The target is a LuxR family transcriptional regulator from Rhodococcus: MTAPEVLPARTMCSPVPTLTAREEQVLTTWLVCDSKQDVAQHLFITTATVHTHLTRIRDKYHQAQRPASSKVALLVRAIEDGYCTLHDIARAIGPLNSAHAG

The starting binder is a nanobody: EVQLVESGGGLVQPGGSLRLSCAASGFTSPPSRMSWVRQAPGKGLEWIGTISSSGNTYYNPSLKSLVTISRDNSKNTLYLQMNSLRAEDTATYYCAAKVLILIGGIPTNKEYWGQGTTVTVSS

Structure prediction before any mutation:
Amino acid sequence: MTAPEVLPARTMCSPVPTLTAREEQVLTTWLVCDSKQDVAQHLFITTATVHTHLTRIRDKYHQAQRPASSKVALLVRAIEDGYCTLHDIARAIGPLNSAHAG
Amino acid sequence: EVQLVESGGGLVQPGGSLRLSCAASGFTSPPSRMSWVRQAPGKGLEWIGTISSSGNTYYNPSLKSLVTISRDNSKNTLYLQMNSLRAEDTATYYCAAKVLILIGGIPTNKEYWGQGTTVTVSS
């Protein structure tokens, strides 16, 4: 079986609310970054674009009656919906005593 | 060497029930979510449902009364229970998993698929 090419399944595979692949990437990167500027640098986009995606993500959660106005609330929604695990986020930000601080 | 292996397919009569299994192995990080997807002959992919690592389940609204997704955490196995099967449920059933990996410290989704198991509903 060759690599999966086209999956019409984005609407079929997404939890509610339905996030695009790009929105999902922005969300998970935001959750491990200290600033929108960091997200923009990592994803090679502008900070205005990061802001637009985060606004759209929050709007989708609001429309689903699951508000996500704070970063902590977004983290909870992301875990609930399977966009990340707490372990994923902890791994990305590292232990406080880690030798790779700096 | 990540593997997803579906099993439990076969021939079943209309009105019957079937439980499919998806054994997952070789993951260095647990998948954040796993899904069942099917493809009927000559048709496109149809999402059945998804279970998050936190245990929340989400279903295709047109199928939610017919299927149940569950997981046995001790065996790293995902299940799909199907009831009241009809001819239109004839399809290849796939298990898929999304794992968040770090590339340059950046979370990136990696998606894995099994080879599928075939269910035929016929008299």

The site centers on target helices bearing E24 to V32, I79 to D81 and D88 to A92, along with the loop from G82 to T85. The nanobody's CDR1 meets that loop, CDR2 lies against target I79 to D81, and CDR3 reaches across target T28, V32 and R91. Numbering is sequential along each chain, with no antibody scheme.

All structures and binding effects here come from computational prediction, not from laboratory measurement. Each trial mutates the reference, meaning the best binder so far, and is compared with it.

What does R33->Y/E111->I do? Predicted binding is far weaker. In CDR1, R33 forms a salt bridge with target E24, hydrogen bonds to the target's G82 backbone and rests against G82 and Y83. E111 in CDR3 has no steady contact. The variant cannot be placed reliably, and losing the arginine is a plausible cause, though the pair does not isolate it.

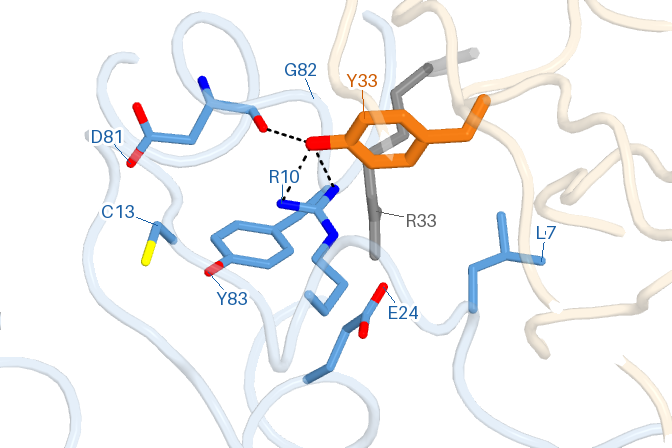
R33->Y near target E24, G82 and Y83, with the old side chain gray, the new one orange and target residues blue. These views use one predicted model apiece and draw its polar contacts as dashes; the discussion ignores those that don't recur across predictions.

How does R33->Y/N109->R fare? It is predicted to diminish binding sharply, leaving no dependable pose. N109 in CDR3 hydrogen bonds to target E24, so both of that glutamate's partners change. An arginine at 109 could in principle replace the lost positive charge, but it brings no rescue here.

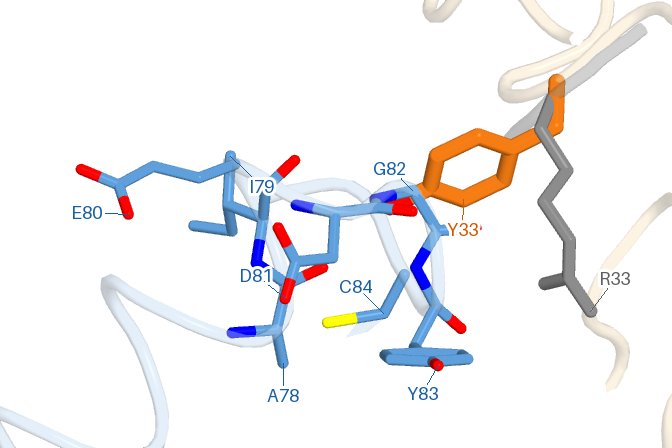
R33->Y laid onto the reference pose, near target D81, G82 and Y83.

What about R33->K alone? This is predicted to weaken binding. Lysine keeps the charge but loses the salt bridge and backbone hydrogen bond, and only grazes target D81, G82 and Y83. The binder shifts, picking up contacts with target R10, M12 and G82 that do not compensate. Arginine's flat, branched tip, with its several hydrogen bond donors, seems to matter beyond its charge.

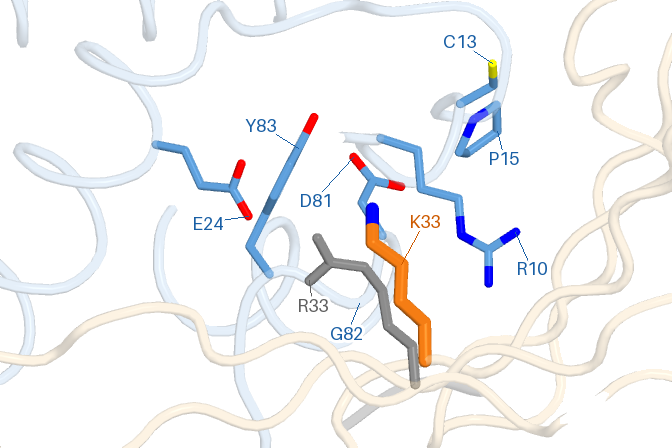
R33->K with target E24, D81, G82 and Y83.

What happens with N109->Y? The variant is inferior by the score. Tyrosine trades the hydrogen bond to target E24 for packing against E24 and Y83 and a hydrogen bond to the target's Y83 backbone, and the pose moves. A small polar side chain may simply fit better beside the glutamate.

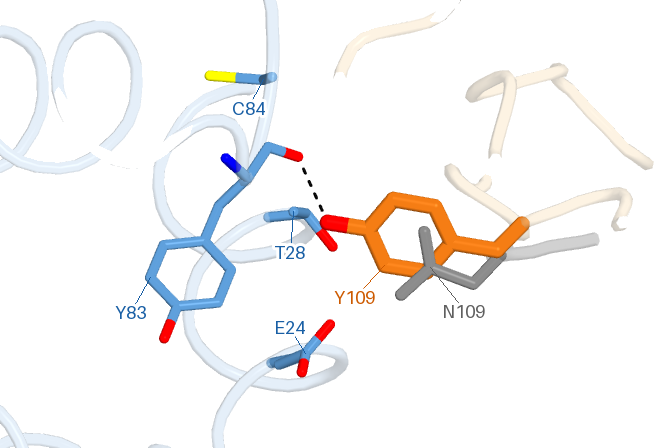
N109->Y among target E24, T28, Y83 and C84.

Where does R33->Y/Y58->K lead? It is predicted to be very damaging. In the reference, Y58 of CDR2 lies against target P15 and D81 and hydrogen bonds to D81 and the E80 backbone. Lysine might seem suited to those acidic neighbors, but with R33 also replaced, no convincing complex emerges.

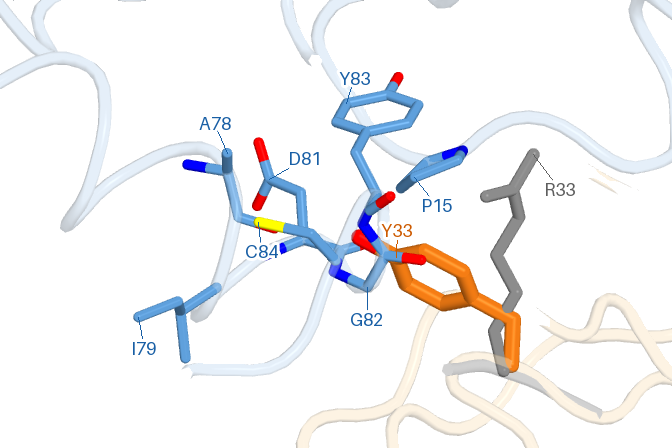
R33->Y overlaid on the reference pose, with target P15, D81, G82 and Y83.

What is the effect of S29->G/S32->D in CDR1? Predicted binding is much weaker. S29 hydrogen bonds to target R91, while S32 bonds to the target's G82 backbone and touches its C84. The variant's placement is uncertain. Glycine removes a hydroxyl and aspartate is a poor partner for a backbone carbonyl, so either could contribute.

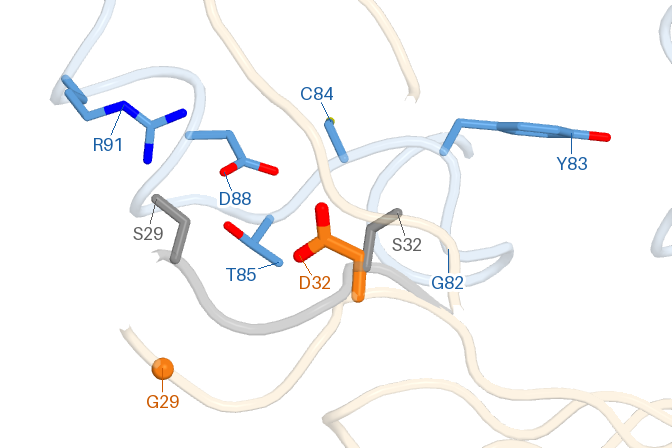
S29->G/S32->D laid onto the reference pose, near target G82, C84 and R91.

How does R33->Y/L100->T compare? It is far inferior by the score, with no trustworthy pose. L100 in CDR3 nestles against target T28, C84 and D88, and its backbone hydrogen bonds to target R91. Threonine offers less nonpolar surface, but its effect cannot be separated from the loss of R33.

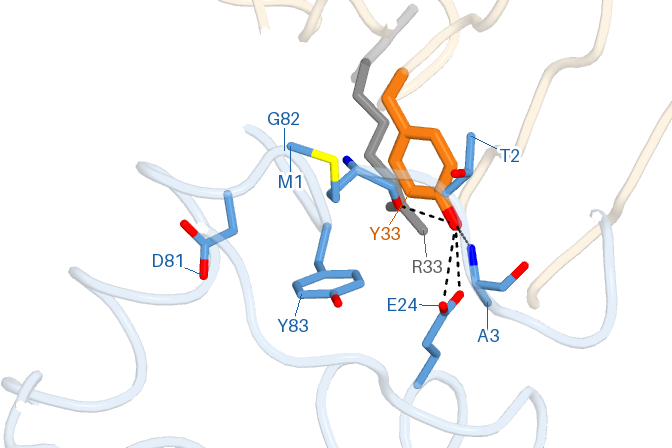
R33->Y beside target E24, D81, G82 and Y83.

And S35->R/L100->K? The pair is predicted to weaken binding greatly, and the binder finds no clear position. S35 in CDR1 has no steady target contact, so arginine adds bulk and charge without an obvious partner. Lysine puts another charge where leucine meets target T28, C84 and D88. Either mutation may be responsible.

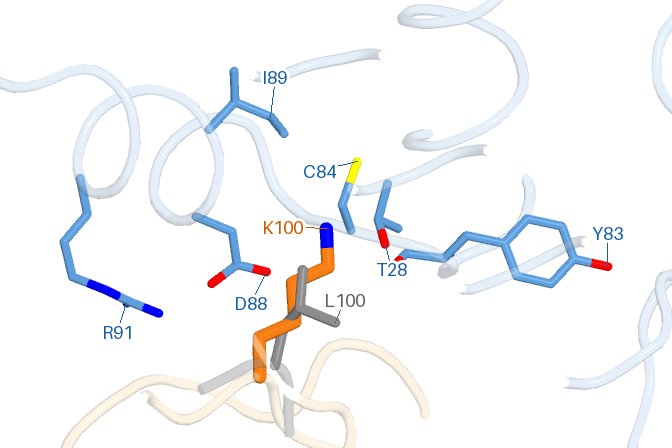
L100->K superimposed on the reference pose, with target T28, C84, D88 and R91.

What comes of R33->Q/L100->W? Predicted binding is again far weaker. Glutamine can donate hydrogen bonds but cannot form a salt bridge with target E24, and tryptophan may be too large for leucine's place by target C84. Without a reliable pose, both explanations remain guesses.

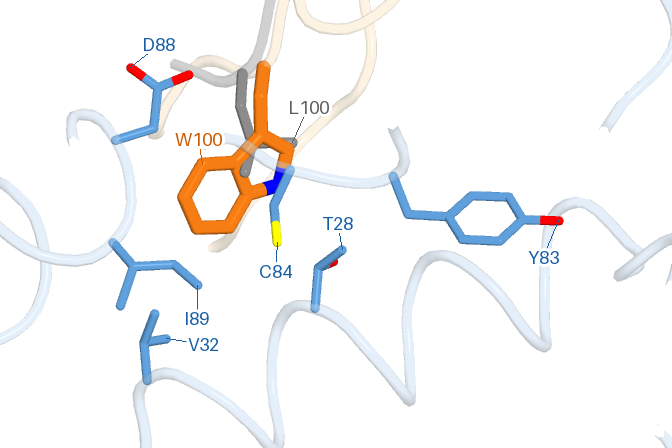
L100->W among target T28, V32, C84 and D88.

What does R33->F do on its own? It is predicted to be severely damaging, and no settled arrangement appears. A phenyl ring can reproduce neither the salt bridge to target E24 nor the hydrogen bond to target G82. That this mutation suffices suggests that arginine's polar contacts help anchor the interface.

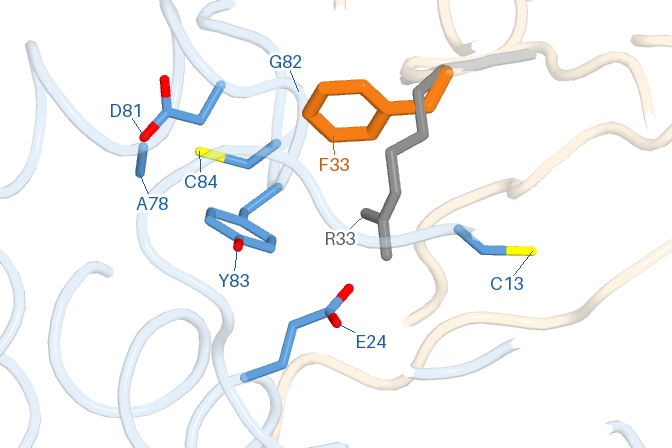
R33->F laid onto the reference pose, near target E24, G82 and Y83.

How about Y58->H? It is predicted to be tolerated, with binding about the same, and the reference stays. Histidine still touches target P15 but gives up tyrosine's hydrogen bonds to target E80 and D81. As the pose adjusts, binder W47 meets target S14 and binder S52 meets target D81, which may offset the loss.

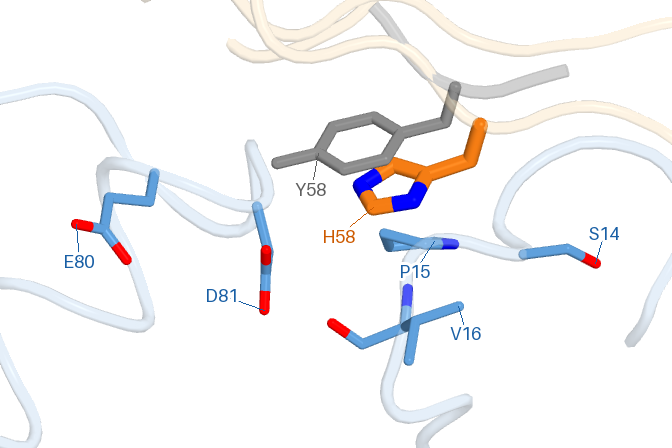
Y58->H with target S14, P15, E80 and D81.

What follows from I101->L in CDR3? Predicted binding is essentially unchanged, so the mutation is not kept. Isoleucine only brushes target R91, and in the shifted pose leucine has no steady contact. This side chain appears to contribute little in either form.

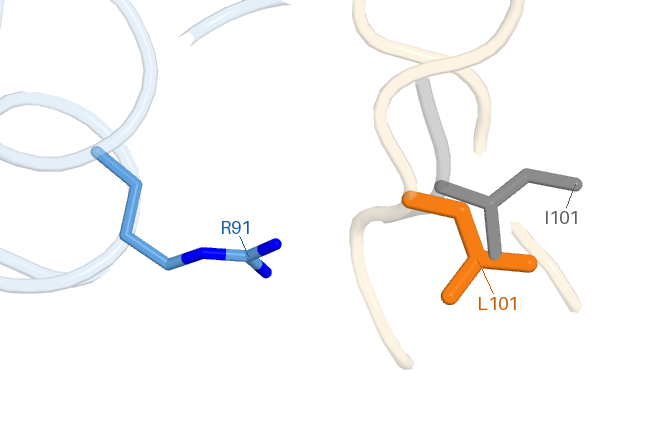
I101->L beside target R91.

What if the mutations are R33->Y/Y58->H? Together they are predicted to diminish binding greatly, leaving the pose unresolved. Since Y58->H alone is tolerated, the likely cause is the loss of R33's hold on target E24 and G82.

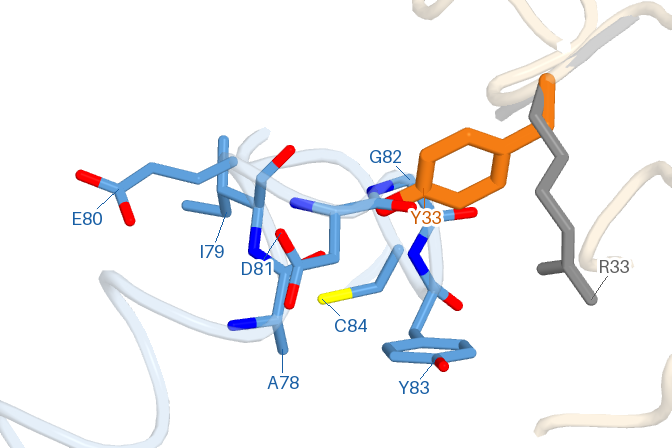
R33->Y overlaid on the reference pose, with target E80, D81, G82 and Y83.

How does K98->Y/L100->I in CDR3 fare? It is predicted to strengthen binding and becomes the reference. K98 only skims target E24, whereas Y98 rests against target R10. I100 keeps leucine's contacts with target C84, D88 and R91 but not T28. The pose shifts: binder S32 gains packing against target G82, and binder P107 gains a backbone hydrogen bond to target T28 and exchanges contact with target T29 for A92. Binder S29 loses its hydrogen bond to target R91. The benefit could come from either mutation or from the resettling they cause together.

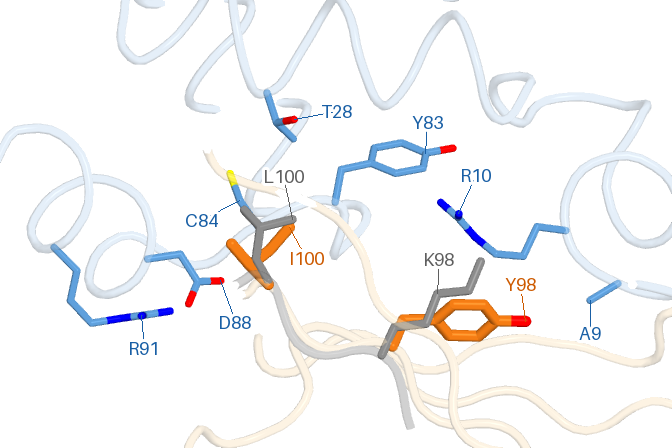
K98->Y/L100->I with target R10, T28, C84, D88 and R91.

What does S54->N in CDR2 do? Predicted binding is stronger, and the mutation joins Y98 and I100 in the reference. Serine hydrogen bonds to the backbone of target I79, while asparagine makes only glancing contact with I79 and E80. The binder moves, and its framework residues L45 and W113 lose touch with target P8 and P4. These contacts do not explain the gain.

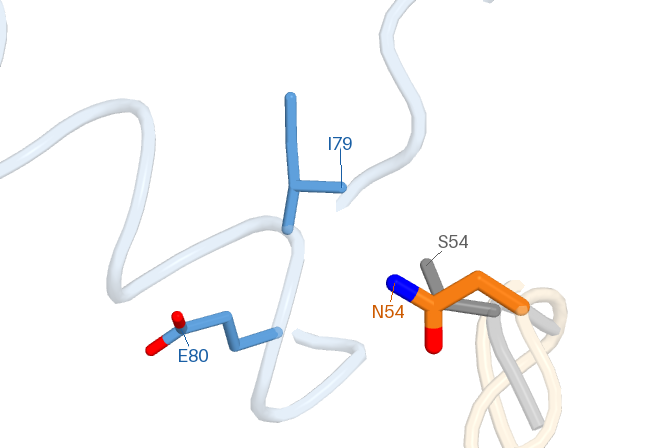
S54->N near target I79 and E80, with the old binder laid onto the new pose.

What happens with S29->F/E111->D? The variant is far inferior by the score and has no dependable pose. In the reference, S29 makes only slight contact with target R91, and E111 has no steady partner. A bulky ring may crowd the interface edge, or the shorter acid may disturb CDR3, but the contacts cannot settle it.

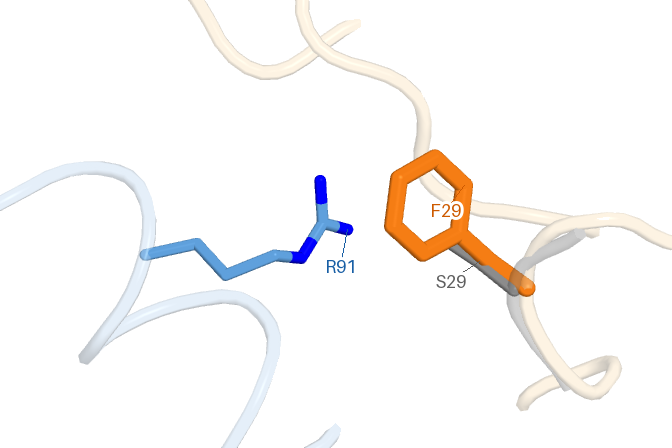
S29->F superimposed on the reference pose, beside target R91.

Where does L102->Q lead? It is predicted to weaken binding drastically. This CDR3 leucine lies against target R91 and A92, and with glutamine the binder cannot be placed with confidence. The two side chains are similar in size, which suggests that this patch needs a nonpolar partner.

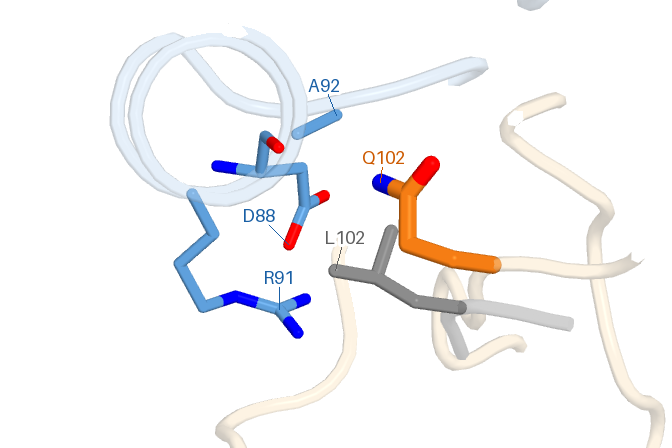
L102->Q laid onto the reference pose, near target D88, R91 and A92.

What is the effect of P107->W? Predicted binding is much weaker, with no credible pose. The CDR3 proline fits against target T28, V32 and A92, and its backbone hydrogen bonds to target Q25 and T28. Tryptophan probably overfills that space, and it also removes a ring that may hold the loop in shape.

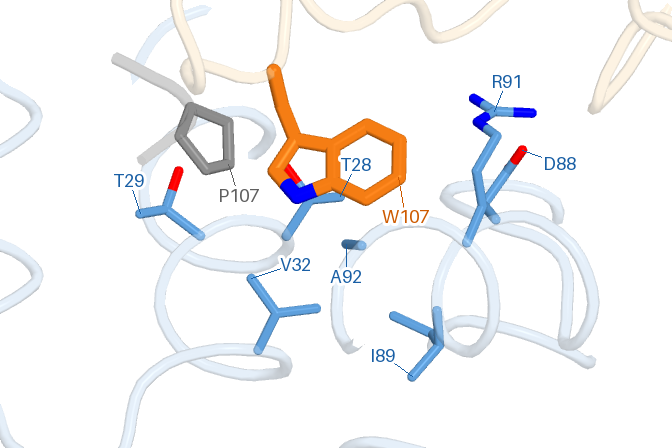
P107->W among target T28, T29, V32 and A92.

The best design overall carries S54->N/K98->Y/L100->I. It is far superior to the start by the score, and its interface is predicted with confidence.

Its sequence is: EVQLVESGGGLVQPGGSLRLSCAASGFTSPPSRMSWVRQAPGKGLEWIGTISSNGNTYYNPSLKSLVTISRDNSKNTLYLQMNSLRAEDTATYYCAAYVIILIGGIPTNKEYWGQGTTVTVSS

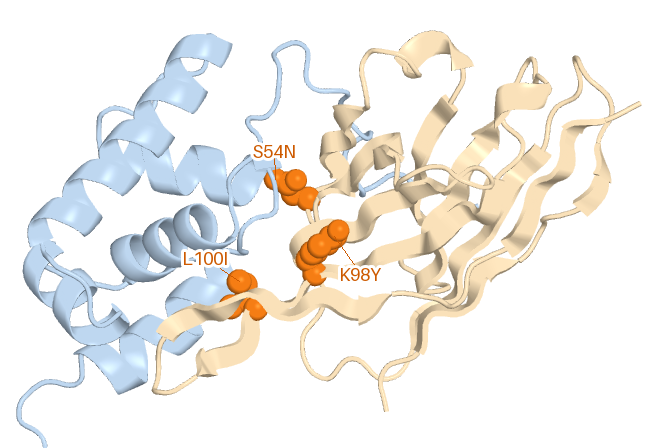
The whole final complex, with the target pale blue, the binder pale orange and the side chains that differ from the start as orange spheres.

For this target, the predictions favor arginine at binder position 33, linking target E24 to the G82 backbone. Lysine falls short, and every variant with an aromatic residue there fares far worse. Around it, binder S32, S52, N56 and Y58 hydrogen bond to the target backbone from E80 to G82, although histidine is tolerated at 58. Asparagine is preferred over tyrosine at 109 and, for unclear reasons, over serine at 54.

In CDR3, the predictions favor moderately sized nonpolar side chains against the helices: I100 on target C84 and D88, L102 on target R91 and A92, and P107 on target T28, V32 and A92, with the untested I106 on target T29 and H42. Tyrosine at 98 is supported only together with I100. The things to avoid are replacing R33, making 102 polar and putting bulk at 107. New charges at 32, 35 or 100 also deserve caution, though that evidence comes only from paired mutations.